# Interface substitutions in a minibinder against a BLUF domain protein

The target was a putative BLUF domain containing protein from Gammaproteobacteria.

Target sequence: MATIRLLYYSEATKEMSLADLKEILGTARDNNSSQDICGMLCYDNQFFLQVLEGDSEEVSELFIKIGQDVRHDRVAIMSVQQIEKPAFQNWQMGYAGSSELLQSLLQELNLDAFEPDKLTPKQAAEILYRLSKSQTEV

Starting binder sequence: MSFVDRLIESVAEKVKERRRKGEKVDWRSVLKLVISYMAENGEDIDLREYWDEIIERAKELLQ

Structure prediction before any mutation:
């Protein structure tokens, strides 16, 4: 089966606490380690931006499951691509929140807040990729 | 023909074929077909613009 990269955004249904985010990430990392799925999640300004990479069937099932989560709504796919090699392969699920790096990336795009609906799919994927690389340097 | 029209035609054909084979087709199956089409044909398209229409029309295939 094809390997895909699925990029989507959504809106949190409430302001996410650190405990909320830890719970979301723990579940995602458990699922990803058992299904050879990689990904990166960014949360700021009540928006989620997430990329999932892996087998098309497994990524699709995971996306459907994620779409049923009551902690967000207005889920919209920004892009889906067939890929030869994952870009996020070192992460079961990476995470970035409000940070100096995220703010500098937004400033490069002349944005003062994290608003995924104002990003092109290419810009959104690049932000997630650059955020993921900063975590691998730890 | 629009990207959405082509997508819906492709998904509808596959749903029809699965039903002819006696397979149960539910929303999960339809959504997987949609995502597969997007992966194969959606390069360089910002899918957000079409997402609501795609979902609405794809759900109609279950009726």
């Amino acid at each position: 089966m094809a390997t895909i990269r699925l990029l989507y955004y959504s809106e949190a249904t409430k302001e996410m606490s650190l405990a909320d985010l830890k719970e979301i990430l723990g579940t995602a990392r458990d699922n990803n380690s058992s299904q050879d799925i990689c990904g990166m999640l960014c949360y700021d300004n009540q928006f989620f931006l997430q990329v999932l990479e892996g087998d098309s069937e497994e990524v699709s099932e995971l996306f459907i499951k994620i779409g049923q989560d009551v902690r967000h709504d207005r889920v919209a796919i920004m892009s889906v691509q067939q890929i030869e090699k994952p870009a996020f392969q070192n992460w079961q699920m990476g995470y970035a929140g409000s940070s100096e790096l995220l703010q500098s990336l937004l400033q490069e795009l002349n944005l003062d807040a994290f608003e995924p609906d104002k990003l092109t799919p290419k810009q959104a994927a690049e932000i997630l990729y650059r955020l993921s690389k900063s975590q691998t340097e730890v | 023909m629009s990207f959405v029209d082509r997508l819906i035609e492709s998904v509808a054909e596959k749903v029809k074929e699965r039903r002819r084979k006696g397979e149960k087709v539910d929303w999960r199956s339809v959504l997987k077909l949609v995502i597969s089409y997007m992966a194969e044909n959606g390069e360089d398209i910002d899918l957000r613009e079409y997402w609501d229409e795609i979902i609405e029309r794809a759900k109609e295939l279950l009726q």

Every structure and binding effect described here was predicted by computation, not measured.

## Mutant 1: L47Y

L47Y left predicted binding about the same, and the starting design was retained. Binder Leu47, in helix 3, lay against Ile77 and Ser79 of a target strand and made a main-chain hydrogen bond with Met78. Tyrosine lost the Ser79 contact but kept the others, so the backbone pairing may have mattered more than the exact side chain.

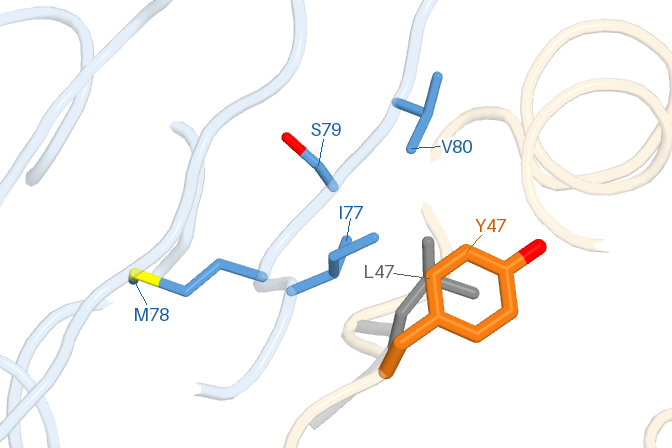
L47Y beside target Ile77, Met78 and Ser79, with the old side chain gray, the new one orange and target residues blue. These views use one predicted model apiece and draw its polar contacts as dashes; the discussion ignores those that don't recur across predictions.

## Mutant 2: R28Y and D46E

With R28Y and D46E, the binder was predicted to bind more weakly than the starting design, and both were dropped. In binder helix 2, Tyr28 still touched target Ile64 but replaced the arginine's salt bridge to Glu61 with a hydrogen bond. Binder loop residue 46 stayed against target Pro121. The lost charge pair was a plausible cause, although neither substitution was tested alone.

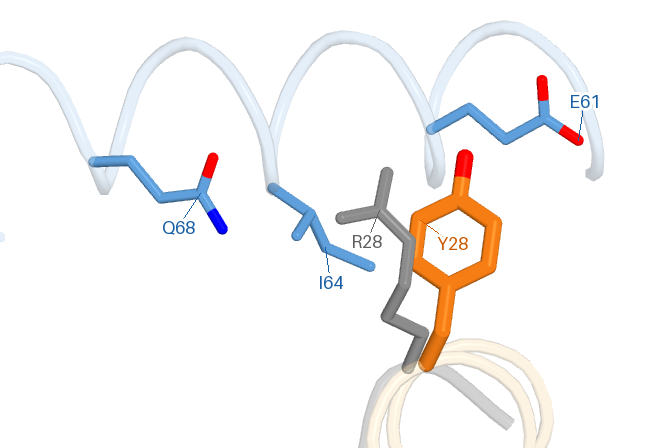
R28Y with target Glu61, Ile64 and Gln68.

## Mutant 3: R48A

The R48A mutant was predicted to bind more tightly and became the best design so far. From binder helix 3, Arg48 had hydrogen-bonded to the target backbone at Pro116, Asp117 and Leu119. Alanine gave up those bonds but kept the contacts with target Tyr9 and Met78 and the main-chain bond to Ile77, while binder Met38 gained a contact with Ile77. Perhaps the arginine's hydrogen bonds had not repaid the cost of ordering and desolvating a long, charged side chain.

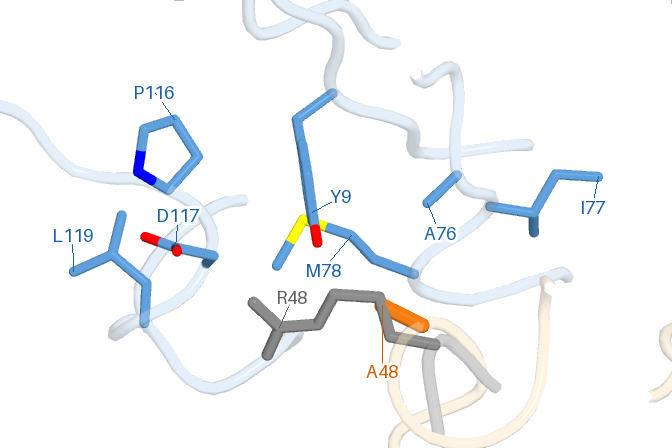
R48A with target Tyr9, Ile77, Met78, Pro116, Asp117 and Leu119.

## Mutant 4: L31I, K32I, E40M and L47R

Combining L31I, K32I, E40M and L47R gave a mutant predicted to bind far more weakly, and it was discarded. Previously, binder Leu31 had touched target Ile64, Lys32 had formed salt bridges with target Glu57 and Glu61, Glu40 had grazed target Gln82, and Leu47 had lain along the target strand. The mutant could not be placed reliably on the target, leaving no new contacts to interpret.

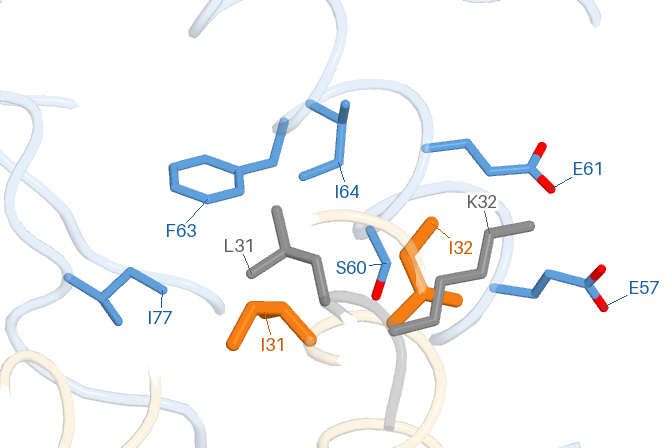
K32I and L31I with target Glu57, Glu61 and Ile64.

## Mutant 5: R28K

R28K made little difference to predicted binding and was not carried forward. Like the arginine, binder Lys28 paired with target Glu61 and rested against Ile64. Both side chains offer a positive charge on an aliphatic stem, which probably made them interchangeable in this design.

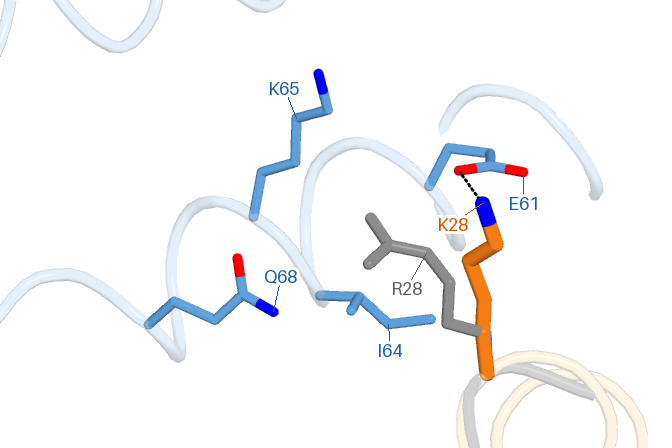
R28K with target Glu61, Ile64, Lys65 and Gln68.

## Mutant 6: G42S and D46N

The mutant carrying G42S and D46N was predicted to bind more tightly, and both joined R48A in the best design so far. They lay in the binder loop between helices 2 and 3. Gly42 had no lasting contact, whereas serine hydrogen-bonded to the backbone of target Val80. Binder Asn46 stayed against target Pro121 and added a bond to the Leu119 backbone. Both new side chains can donate hydrogen bonds, and either or both could have supplied the gain.

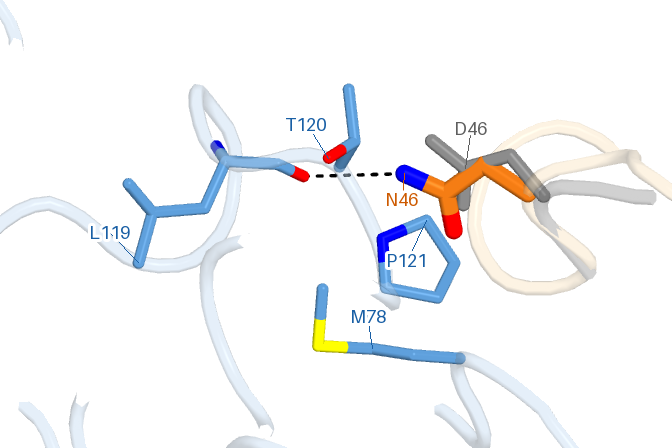
D46N with target Met78, Leu119 and Pro121.

## Mutant 7: K32D

K32D was predicted to make the binder bind far more weakly and was rejected. Binder Lys32 had stretched across Glu57, Glu61 and Ile64 of a target helix, forming salt bridges with the glutamates. Aspartate made only a hydrogen bond to target Ser60, and added contact between binder Arg28 and target Glu61 did not compensate. The charge reversal probably turned attraction to this acidic patch into repulsion.

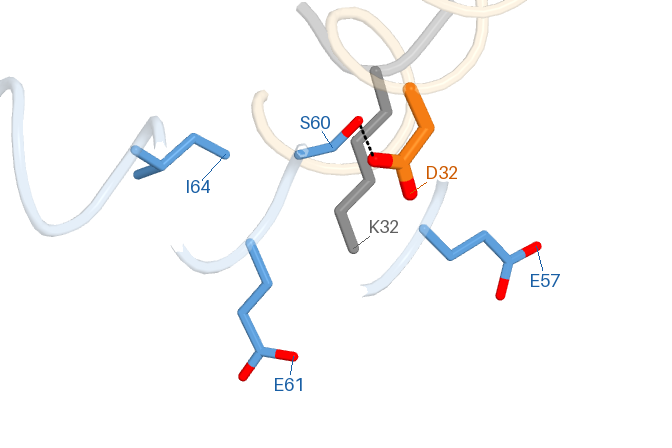
K32D with target Glu57, Ser60, Glu61 and Ile64.

## Mutant 8: I35Q and A39M

Together, I35Q and A39M weakened predicted binding greatly, and neither was kept. Ile35, in binder helix 2, had nestled among target Leu6, Ser60, Phe63 and Ile77; glutamine retained only Ser60, now with a hydrogen bond. Binder Met39 reached target Ala2, Ile4, Val80 and Gln82, a surface alanine had only skimmed. Other contacts shifted too, and binder Ser42 lost its bond to target Val80. A polar amide probably suited the largely hydrophobic site poorly, though the methionine's bulk could also have hurt.

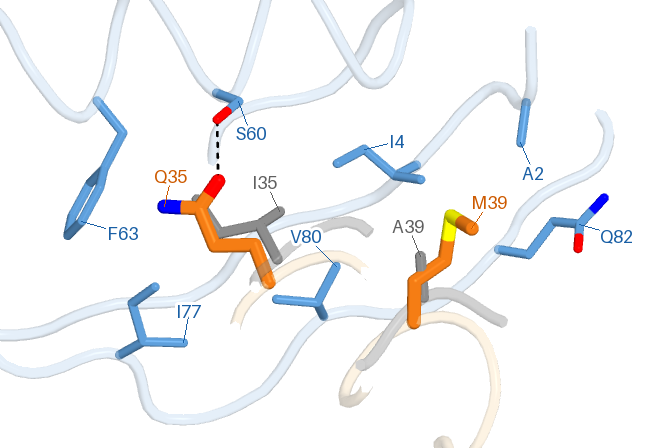
I35Q and A39M with target Ile4, Ser60, Phe63, Ile77 and Val80.

## Mutant 9: N46Y

The N46Y mutant was predicted to bind far more weakly, so asparagine stayed. Binder Tyr46 still touched target Pro121, but its hydrogen bond went to the backbone of target Asp117 instead of Leu119. The ring may have fitted awkwardly between the loops, but this modest exchange of contacts did not explain so large a loss.

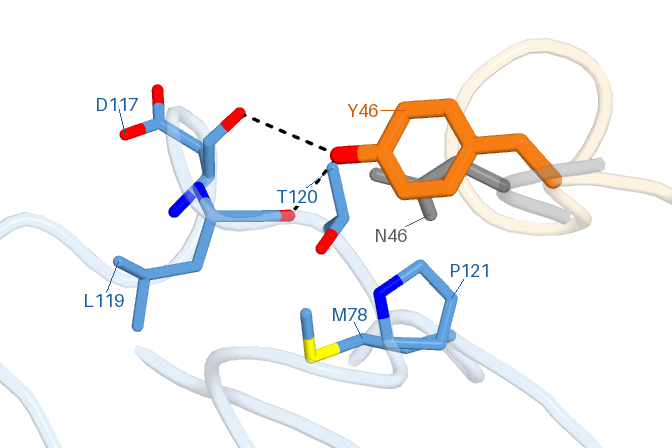
N46Y with target Asp117, Leu119 and Pro121.

## Mutant 10: R28A and A48I

R28A with A48I was predicted to bind more weakly than the best design so far and was set aside. Binder Ala28 lost the salt bridge to target Glu61 and scarcely reached Ile64. Binder Ile48 kept target Tyr9 and Met78 and added Asp117, but lost the main-chain bond to Ile77, possibly because its branched side chain held the backbones apart. Either loss could have accounted for the result.

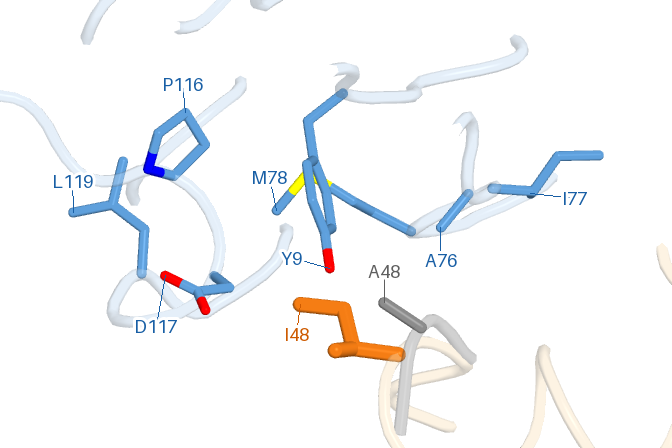
A48I with target Tyr9, Ile77, Met78 and Asp117.

## Mutant 11: L31Q

Predicted binding was essentially unchanged by L31Q, and leucine was retained. Binder Gln31 leaned on target Ile64 just as Leu31 had. That contact apparently did not require a fully hydrophobic side chain.

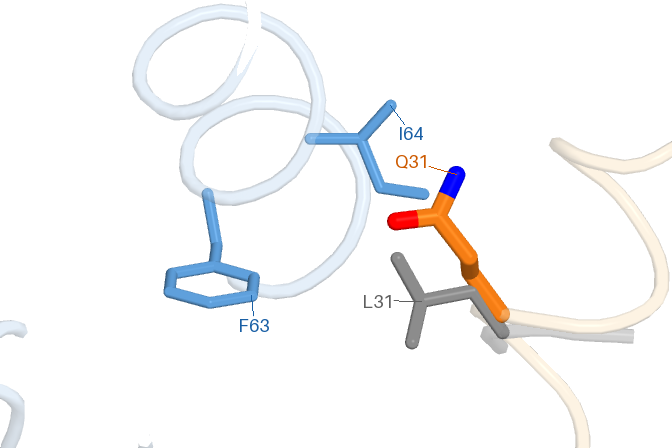
L31Q with target Phe63 and Ile64.

## Mutant 12: K32D, I35L, A39R and W51Q

A mutant with K32D, I35L, A39R and W51Q was predicted to bind far more weakly and was not kept. No dependable bound arrangement emerged. K32D had already been very damaging alone and may have been enough. The other substitutions altered the binder's hydrophobic contact at Ile35, put a long charged residue near target Val80, and removed the Trp51 ring from target Phe63, Ala76 and Ile77, but their effects could not be separated.

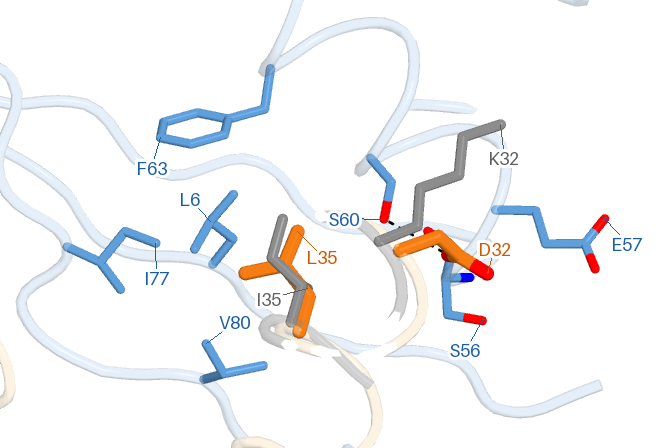
I35L and K32D with target Leu6, Glu57, Ser60 and Phe63.

## Mutant 13: S29I, L31M, E43G and W51M

With S29I, L31M, E43G and W51M, the binder was predicted to bind more tightly, and all four entered the best design so far. Binder Met31 maintained the contact with target Ile64. In helix 3, Met51 kept target Ala76 and Ile77 but lost the tryptophan's contact with Phe63 and its hydrogen bond to the Val75 backbone. Binder Ile35 also lost touch with target Ile77, and binder positions 29 and 43 made no persistent contact before or after. The contacts therefore did not explain the gain, which could not be assigned to any one substitution.

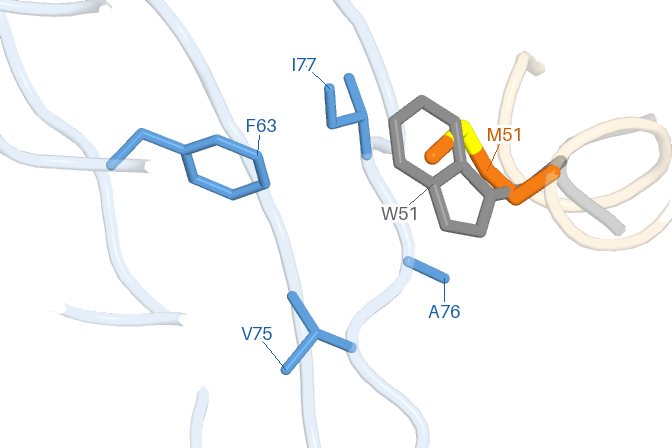
W51M with target Phe63, Val75, Ala76 and Ile77.

## Mutant 14: K32G, I35N, M38I and M51V

K32G, I35N, M38I and M51V together caused a large drop in predicted binding and were discarded. The modelled complex was too uncertain to read. Glycine removed the binder charge facing target Glu57 and Glu61, asparagine made the residue facing target Leu6 and Phe63 polar, and branched residues replaced both binder methionines beside target Ile77. Any of these could have hurt, as could the new residues' generally poorer helix propensity.

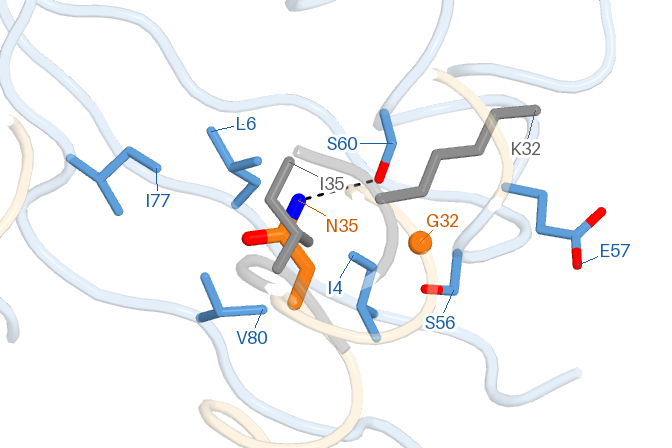
I35N and K32G with target Leu6, Glu57, Ser60 and Ile77.

## Mutant 15: R28M and L47H

The pair R28M and L47H was predicted to make the binder bind more weakly, so the best design so far stood. Binder Met28 touched target Glu61 and Ile64 but could form no salt bridge. Binder His47 preserved the leucine's contacts with target Ile77, Met78 and Ser79, including the main-chain bond, and binder Ile35 picked up target Val80. The missing charge seemed the likelier cause, though a cost from histidine was not excluded.

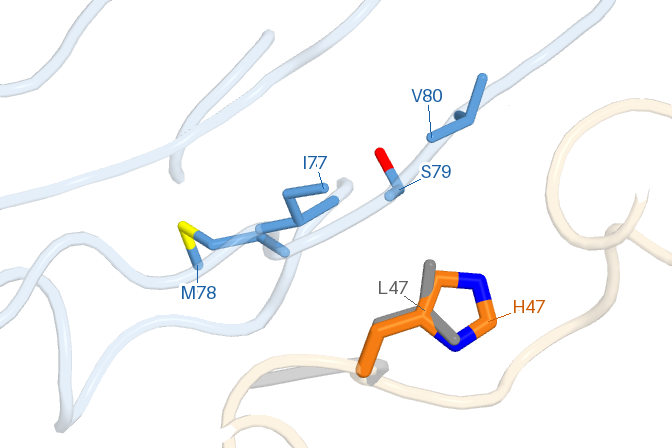
L47H with target Ile77, Met78, Ser79 and Val80.

## Mutant 16: K32Y and M38N

K32Y with M38N was predicted to bind far more weakly and was dropped. Binder Tyr32 lay against target Glu57 and Ser60 without the lysine's salt bridges, and binder Arg28 lost its own bridge to Glu61. Binder Asn38 kept target Val80 but no longer reached Ile77. Losing charge pairing and hydrophobic contact together plausibly explained the size of the effect.

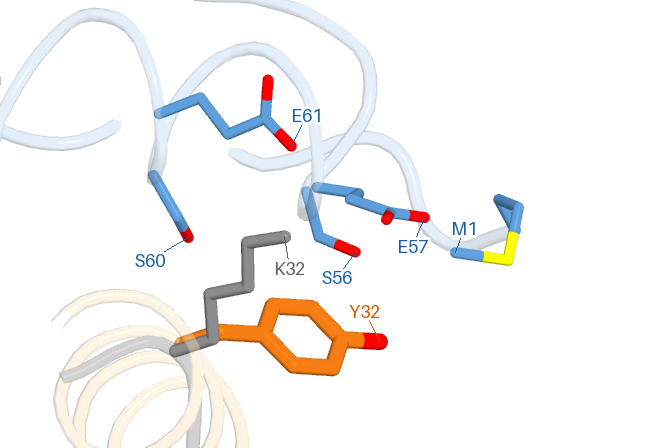
K32Y with target Glu57, Ser60 and Glu61.

## Mutant 17: R28K and N46F

R28K and N46F gave a mutant predicted to bind more weakly, and neither was adopted. This time binder Lys28 touched target Ile64 without pairing with Glu61. Binder Phe46 stayed against target Pro121, while binder Ala48 lost its contact with target Met78. The earlier single substitutions cast suspicion on the aromatic ring at 46, but the lost salt bridge meant that lysine could have contributed here.

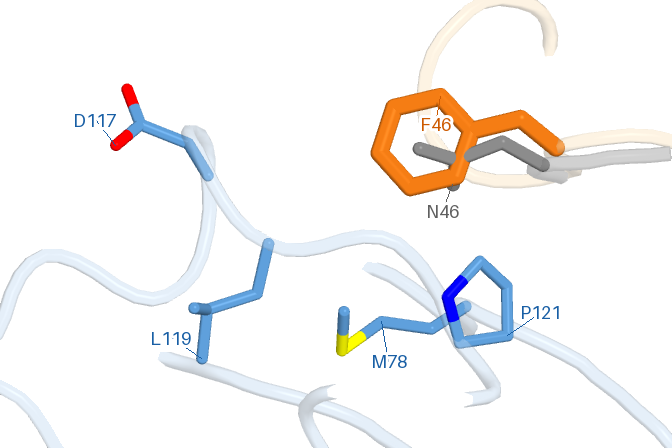
N46F with target Met78, Asp117, Leu119 and Pro121.

## The final design and what the target favored

The best design overall was mutant 13, carrying S29I, L31M, G42S, E43G, D46N, R48A and W51M. It was predicted to bind far more tightly than the starting design, and its interface was modelled with confidence.

Final binder sequence: MSFVDRLIESVAEKVKERRRKGEKVDWRIVMKLVISYMAENSGDINLAEYMDEIIERAKELLQ

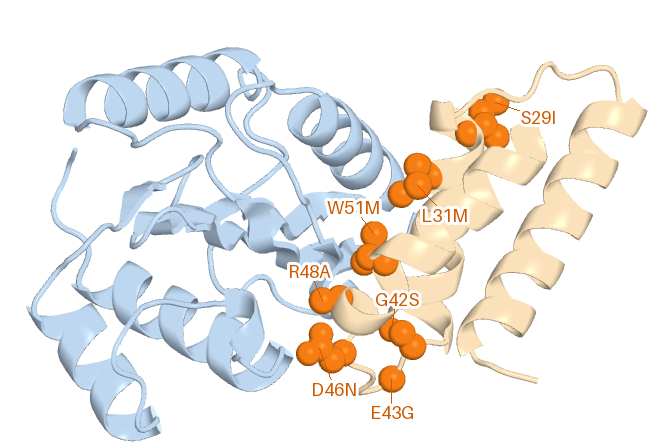
The whole final complex, with the target pale blue, the binder pale orange and side chains that differ from the start as orange spheres.

The predictions favored positive charge on binder helix 2, facing target Glu57 and Glu61. Lys32 had the clearest support, with Arg28 as a partner that lysine could replace in one setting. Beside these, they favored hydrophobic binder residues: Ile35 against target Leu6 and Phe63, Met38 against target Ile77 and Val80, and Met51 against target Ala76 and Ile77, although these positions were only changed in combinations.

Along the target strand, the favored designs kept main-chain hydrogen bonds from binder residues 47 and 48 to target Met78 and Ile77, with leucine or an equally tolerated tyrosine at 47 and a small alanine at 48. Binder position 31 accepted leucine, glutamine or methionine. In the binder loop, the small polar pair Ser42 and Asn46 was favored, even though their hydrogen bonds did not persist in the final model.

The predictions argued most directly against an acidic residue at binder position 32 and tyrosine at 46. With less certainty, because other substitutions came along, they also disfavored an uncharged residue at 28 or 32, a polar one at 35 or 38, phenylalanine at 46 and a branched side chain at 48.